Substitutions in a nanobody against a YokE-like PH domain protein

The target is a YokE-like PH domain-containing protein from Mycoplasmatota.

Target sequence: MKIVDMIKQVEVKEQKTLSNPFKIGILPNDGGIIVGFPEAILEFDEDCFTIYTFDGLVKLVYEGFKFKFSFDDIKEVELGKYNFKDRYMKVVFDDDKFIAFNYHEKNKKYPNQAINMAKFFDLIERLSNN

Starting nanobody, numbered sequentially along the chain: QVQLQESGGGLVQAGGSLRLSCTTSGLPDLELPISWFRQAPGEEREFVGAIRWYSGSTDYADSVKGRFTISRDNAKNTFYLQMNSLKTEDTAVYYCAAIRILRFKGRNSYDYWGQGTQVTVSS

Structure prediction before any mutation:
């Protein structure tokens, strides 16, 4: 399913325009907050980000399942390479619960994928203690 | 596991230029935040500059701003520190370092360090 179609499903059901949306793949191993189907759309602003999960039975359908997280609740972010091709981000919260997701590269039909990912990752790095 | 190795140090006259390299292994195609540090004898290690993880944006200490430039070549797994308009006070051992865990609470630490390369600027 095209990223723009996933974004449209969320926008229709939530009756809003998403801020800086991009596609991620959820990695629900070992007690992550988000369990189930790996396809998701992430949106964010300066204060929080929201993950909209898709049911992947026959085709991707947004059923209204969403998870909102405040940047203030983050303890740490781990950066890594999952295998030869896949990179991941693991966000660990103050209560030691976490989300982990892979992220990918450019998309010809959604050029904002790369742009919005860059904005998100720069924000994460800026908010971390240096 | 991640390994960093600096190279390109040497002796250069004041006003000259030098390019340091930091070659990474164990991180092919991974764009970790990389920082450059330097340490003169008897002094504390000093931040020189950094390149951001994803965007590649750079940040510099005031003492080197406008003279030093950080860049990267992902195809070669190499980061560069281009040093222009060198001064005798730039004489130091230069280190590259990387962060893998970004802490929002508590103090960040650099997880990986190179061995260092000596830069000597003569007058």
């Amino acid at each position: 399913m095209k990223i723009v179609d996933m974004i449209k499903q969320v926008e229709v059901k939530e009756q809003k325009t998403l801020s800086n949306p991009f596609k991620i793949g959820i990695l629900p191993n070992d007690g992550g907050i988000i369990v189930g189907f790996p396809e998701a759309i992430l949106e964010f602003d300066e204060d929080c980000f929201t993950i909209y999960t898709f049911d992947g039975l026959v085709k991707l359908v947004y059923e209204g399942f969403k998870f909102k997280f405040s940047f203030d609740d983050i303890k740490e972010v781990e950066l890594g390479k999952y295998n030869f091709k896949d990179r991941y981000m693991k966000v660990v919260f103050d209560d030691d619960k976490f989300i982990a997701f892979n992220y990918h590269e450019k998309n010809k039909k959604y050029p904002n994928q790369a742009i919005n990912m860059a904005k998100f990752f720069d924000l994460i790095e800026r908010l971390s203690n240096n | 596991q991640v390994q960093l190795q600096e190279s390109g140090g040497g002796l250069v006259q004041a006003g000259g230029s030098l390019r340091l390299s930091c070659t990474t292994s164990g991180l092919p195609d991974l764009e970790l935040p990389i920082s450059w540090f330097r340490q003169a004898p008897g002094e504390e290690r000093e931040f020189v500059g950094a390149i951001r993880w994803y965007s590649g944006s750079t940040d510099y200490a005031d003492s080197v701003k406008g003279r030093f430039t950080i860049s990267r070549d992902n195809a070669k797994n190499t980061f560069y520190l281009q040093m222009n308009s060198l001064k005798t006070e730039d004489t130091a051992v230069y280190y590259c370092a990387a962060i893998r865990i970004l802490r929002f609470k508590g103090r960040n630490s650099y997880d990986y360090w190179g061995q260092g390369t000596q830069v000597t600027v003569s007058s």

All structures and binding effects described here are computer predictions, not laboratory measurements.

The first mutant, E31Y/P33Y in CDR1, is predicted to diminish binding relative to the starting nanobody, which remains the reference. Originally, E31 only grazes the target's R87, and P33 rests against its L79. The mutant cannot be placed reliably on the target, so contacts offer no explanation.

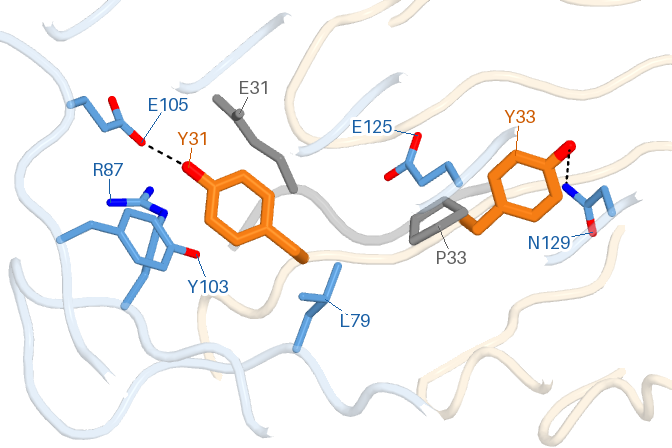
E31Y/P33Y near target L79 and R87, with old side chains in gray, new ones in orange and target residues in blue. In every panel, a dashed line is a polar contact in that particular model; some don't hold up in repeat predictions, and the text doesn't count them.

L32F/K105S is also predicted to diminish binding. Either side chain at position 32 touches the target's L79. In CDR3, however, K105 forms a salt bridge with target D94 and hydrogen bonds to the backbone of D72, I74 and K75, whereas serine only brushes K75. Losing a long, positive side chain at this acidic patch is the likelier cause.

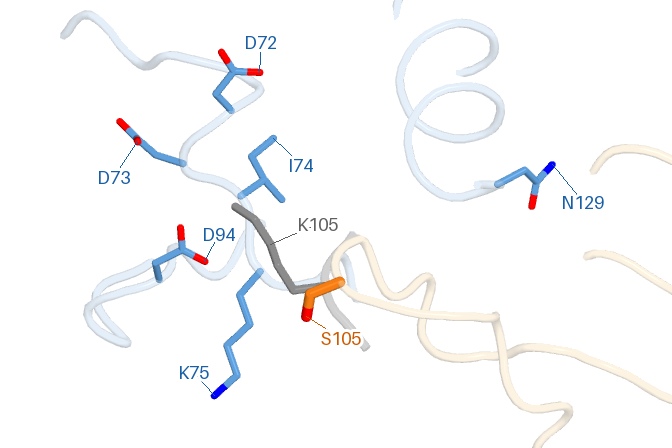
K105S with target D72, I74, K75 and D94.

Binding is predicted to diminish with L102R/F104L. R102 keeps the backbone hydrogen bond to target V77 and adds a salt bridge to E125, but leaves L79. L104 still touches target I74, L127 and S128, while giving up phenylalanine's reach to V77 and I124. Both binder residues 103 and 104 lose their hydrogen bonds to target N129. The new charge pairing apparently cannot offset these losses.

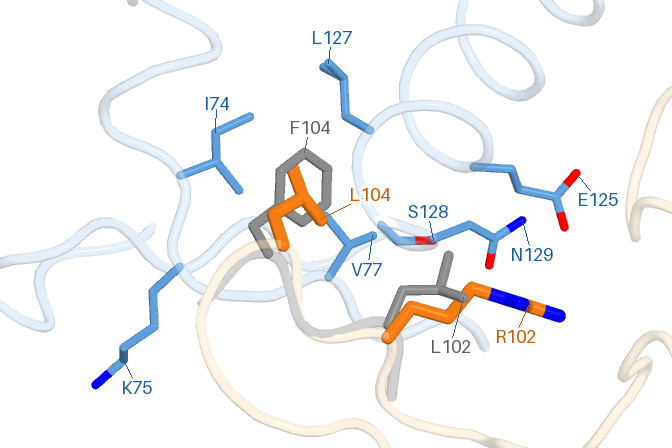
L102R/F104L with target I74, V77, E125, L127 and S128.

Y54Q/L102V is predicted to diminish binding sharply. In the reference, Y54 of CDR2 lies against the target's helical M117, A118 and F121, and L102 touches its L79 and S128. The mutant has no dependable pose. Removing the ring and shortening the leucine could each weaken nonpolar packing.

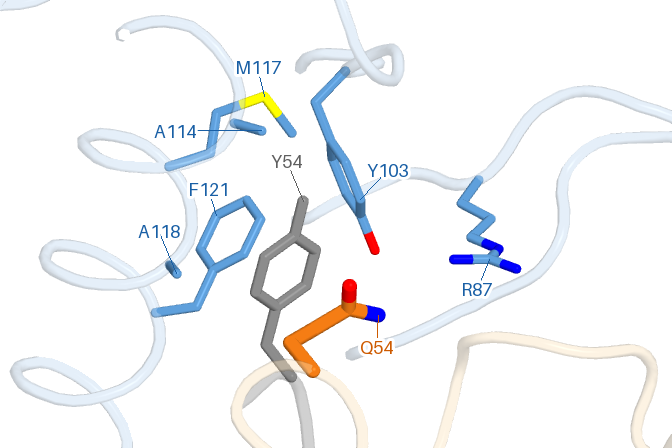
Y54Q laid onto the earlier design's pose, beside target M117, A118 and F121.

I99P/N108Q is predicted to boost binding and becomes the reference. I99 hardly reaches target N130, and proline makes no lasting contact. Q108 gives up asparagine's hydrogen bond to the backbone of target N129. Elsewhere, the binder's R52, S55 and F104 gain packing with target R126, D122 and E76, respectively, while W53 loses L79 and F121. Local contacts do not explain the gain, though proline may stiffen the base of CDR3.

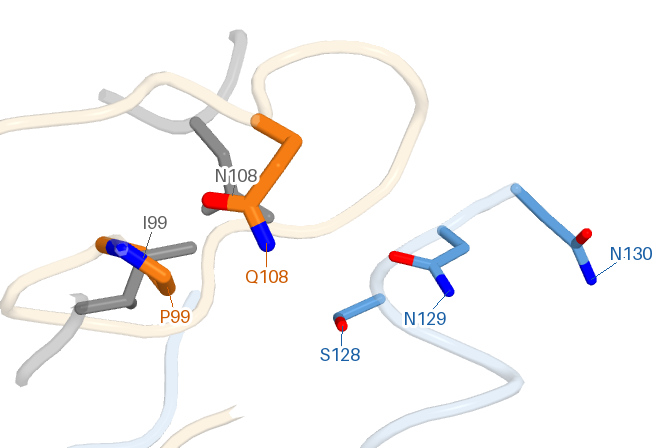
I99P/N108Q near target S128, N129 and N130.

With L102W/Q108Y, binding is predicted to diminish greatly. The binder's L102 now lies against target E125; tryptophan extends that contact to V77, L79 and I124, and Y108 settles against N129 and N130. Meanwhile, the binder's D29, P33 and R52 lose contacts with target R87, E125 and R126. The bulky rings may shift the neighboring loops, so more local contact need not mean a better fit.

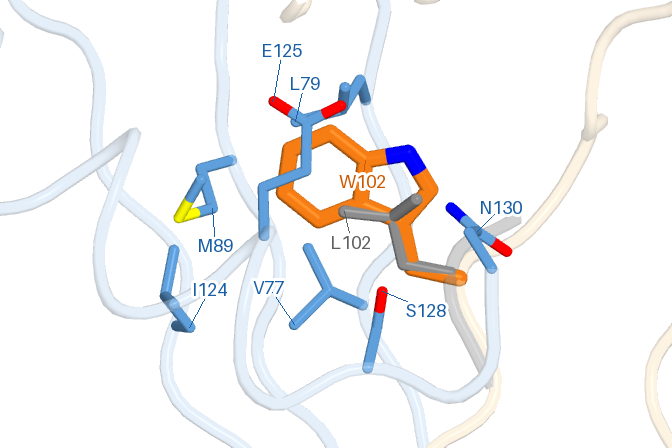
L102W with target V77, L79, I124 and E125.

P33I/Y54H is predicted to diminish binding. I33 loses proline's contact with target E125, and H54 keeps A118 but no longer covers F121. The binder's E31 also loses its salt bridge to target R87, and its D29 sits near the like-charged E105. A smaller, more polar ring plausibly suits the nonpolar helix face less well.

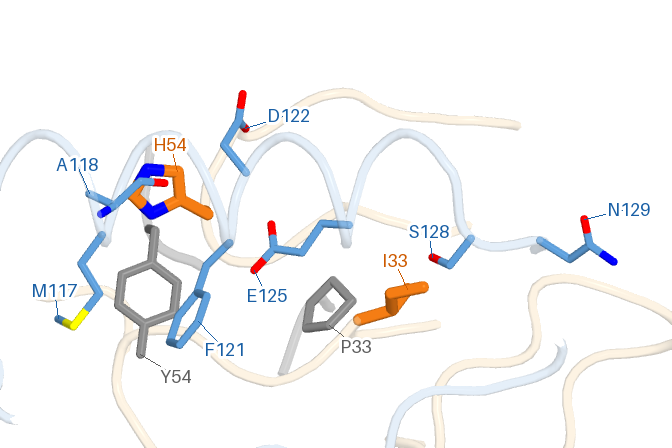
P33I/Y54H with target A118, F121, E125 and S128.

The mutant Y54N/R103G is likewise predicted to diminish binding. N54 makes a backbone hydrogen bond to target E125 but abandons A118 and F121. G103 bonds to the backbone of target N129, replacing an arginine that only skims the surface. These bonds seem a poor exchange for aromatic packing, although glycine could also loosen CDR3.

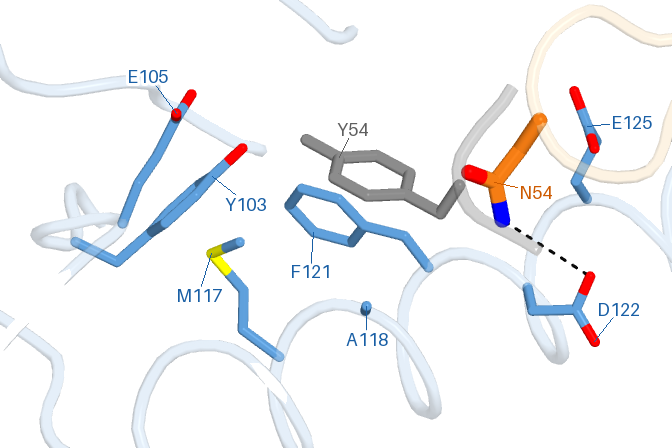
Y54N with target A118, F121 and E125.

R103Q/R107D is predicted to leave binding essentially unchanged, and the reference stays. Q103 gains hydrogen bonds to target E76 and the N129 backbone, while position 107 makes no persistent contact as either residue. Neither arginine appears essential here.

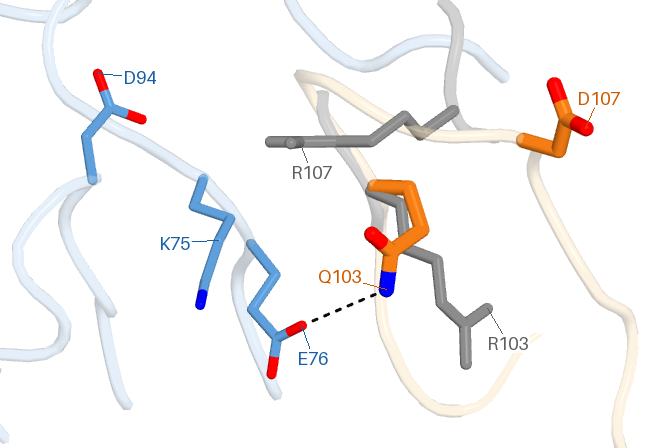
R103Q/R107D with target K75, E76 and D94.

A steep drop in binding is predicted for L102S/K105R. In the reference, L102 bonds to the backbone of target V77 and touches E125, while K105 engages D94 and the D72 backbone. The mutant's pose is too uncertain to interpret. Arginine keeps the charge, so its different shape, the loss of leucine's nonpolar bulk, or both may be responsible.

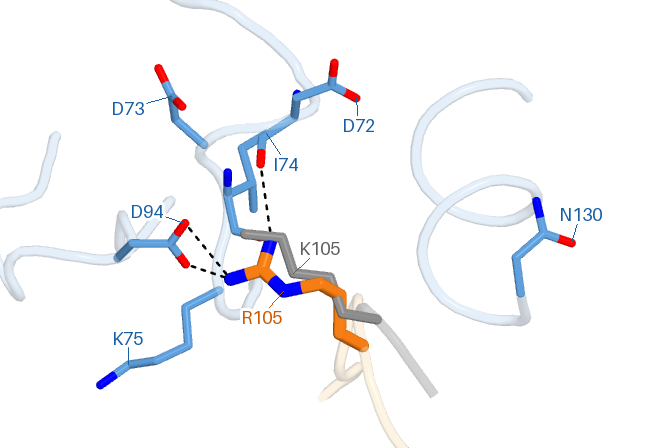
K105R with target D72, I74, K75 and D94.

D29S/R100V is predicted to diminish binding. The binder's D29 pairs with target K81, and its R100 with target E78. Both salt bridges disappear: S29 has no stable contact, and V100 makes only a backbone hydrogen bond to target L79. Lost charge complementarity is a reasonable explanation.

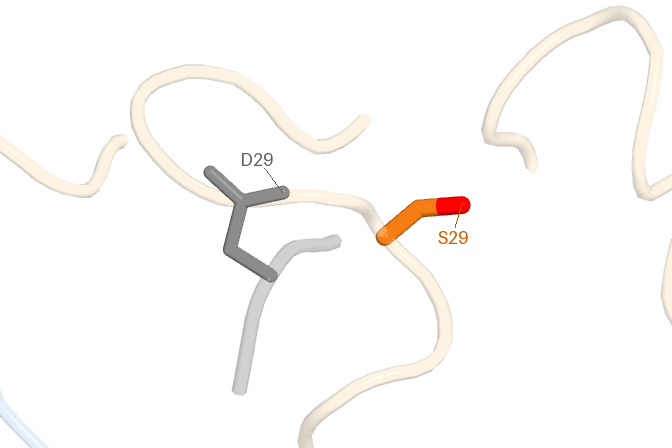
D29S, with the old binder laid onto the new pose and no target residue close enough to draw.

For R100N/L102F, the prediction is again diminished binding. N100 trades the salt bridge with target E78 for a backbone bond to L79. F102 keeps leucine's contacts with target V77 and E125 and adds L79 and N130. As with valine, a neutral residue at 100 leaves that glutamate without its partner, though the added ring may contribute too.

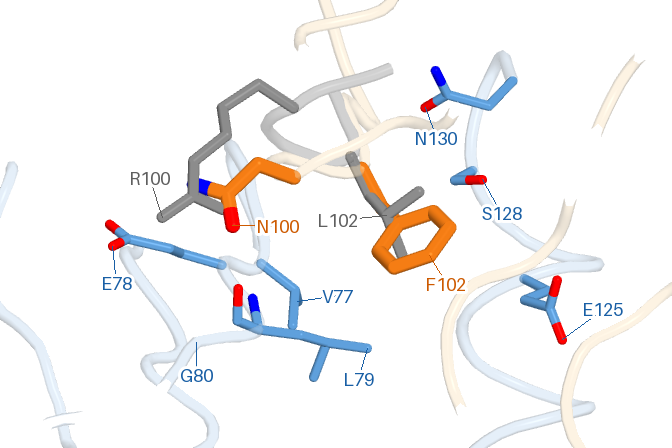
R100N/L102F with target V77, E78, L79, E125 and N130.

Y54W/F104L is predicted to boost binding and is carried forward as the reference. Where tyrosine touches target A118 and F121, W54 also covers E105, M117, D122 and E125, with a backbone hydrogen bond to E125. L104 has a smaller footprint than phenylalanine but retains target I74, L127, S128 and the K75 backbone bond. The binder's framework residue F47 now meets target N130. The broad indole ring seems the likelier source of the gain, since F104L also occurs in a weaker mutant, but neither substitution is tested alone.

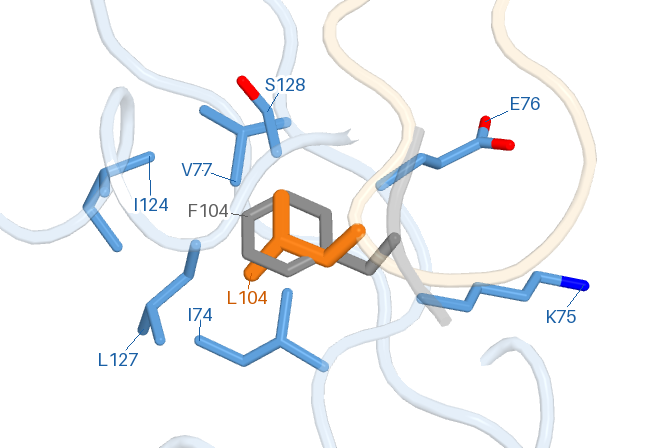
F104L with target I74, K75, V77, L127 and S128.

W54F/L104F is predicted to diminish binding. F54 touches only target A118 and F121 and loses the E125 hydrogen bond. F104 regains contacts including target V77 and I124, while the binder's F47 leaves target N130. Fuller packing at 104 apparently does not make up for a smaller ring at 54.

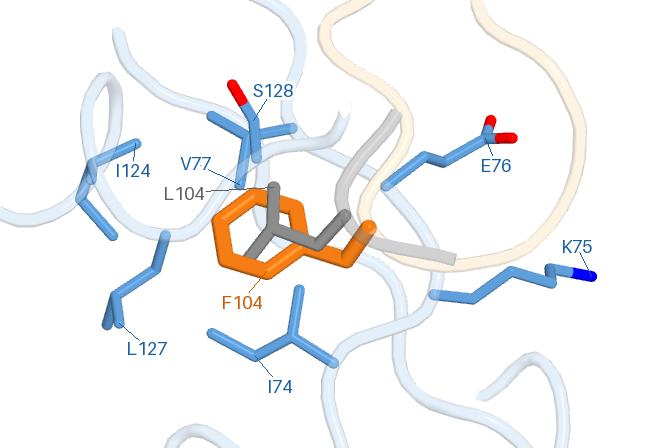
L104F with target I74, V77, I124, L127 and S128.

Diminished binding is also predicted for I101T/L104I. T101 adds a hydrogen bond to target E76, which isoleucine simply touches, and I104 extends leucine's contacts to K75, E76 and V77. However, the binder's F47 and Q108 lose their packing against the target's C-terminal asparagines. CDR3 may sit differently, gaining along the strand at the expense of the tail.

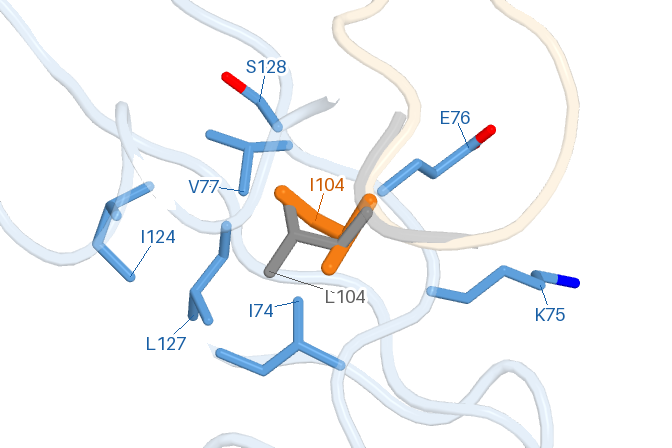
L104I with target I74, K75, E76, V77 and L127.

S55H/I101F is predicted to diminish binding as well. Serine's side chain hydrogen bonds to target D122; H55 instead bonds through its backbone to D122 and E125 and leans on R126. F101 moves from target E76 to E78, and the binder's F47 and Q108 again lose contacts with the tail. Both positions may prefer their smaller residues.

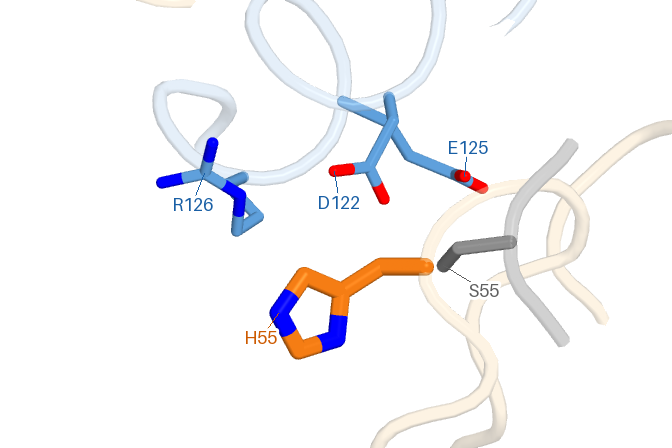
S55H with target D122, E125 and R126.

W54F/Q108N is predicted to diminish binding. F54 keeps only target F121 from tryptophan's broad footprint. N108 preserves glutamine's contacts with target N129 and N130 and adds a hydrogen bond to the N130 backbone. With little visibly lost at 108, the smaller ring at 54 is again the main suspect.

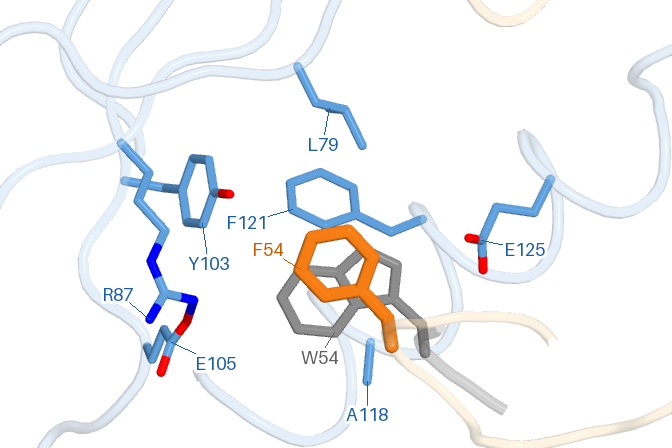
W54F with target E105, A118, F121 and E125.

The best design overall carries Y54W/I99P/F104L/N108Q. It is predicted to bind far better than the starting nanobody, with moderate confidence in the modelled interface.

Final sequence: QVQLQESGGGLVQAGGSLRLSCTTSGLPDLELPISWFRQAPGEEREFVGAIRWWSGSTDYADSVKGRFTISRDNAKNTFYLQMNSLKTEDTAVYYCAAPRILRLKGRQSYDYWGQGTQVTVSS

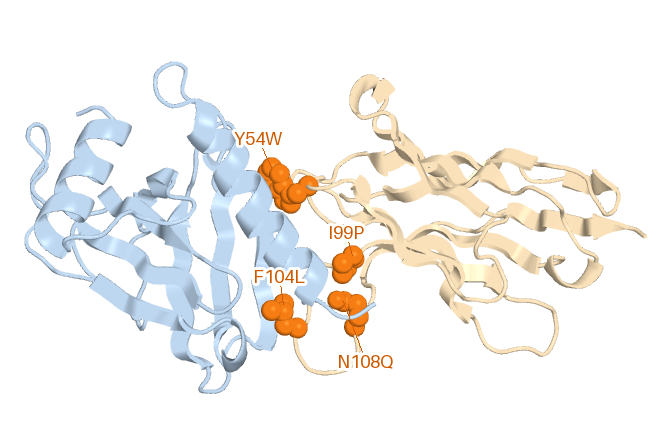
The final complex, with the target in pale blue, the binder in pale orange and side chains that differ from the start as orange spheres.

For this target, the predictions favor a large aromatic residue at binder position 54, preferably tryptophan, spread over the target helix from M117 to E125. Beside it, a small hydrogen-bonding serine at 55 suits target D122. CDR3 does best running along the target's K75 to V77 strand with backbone hydrogen bonds, with leucine at 102 and a hydrophobic residue at 104 against target I74 and L127. The favored charges are R100 for target E78, K105 for target D94 and probably an acidic CDR1 facing target K81 and R87. P99 and Q108 are favored as a pair, with Q108 beside target N129 and N130, while positions 103 and 107 appear more tolerant.

The predictions argue against smaller or polar residues at 54, neutralizing R100, and replacing K105 or L102; every mutant that changes L102 fares worse, whether the new residue is larger, smaller or charged. Because all substitutions come in pairs, these single-position preferences remain inferences.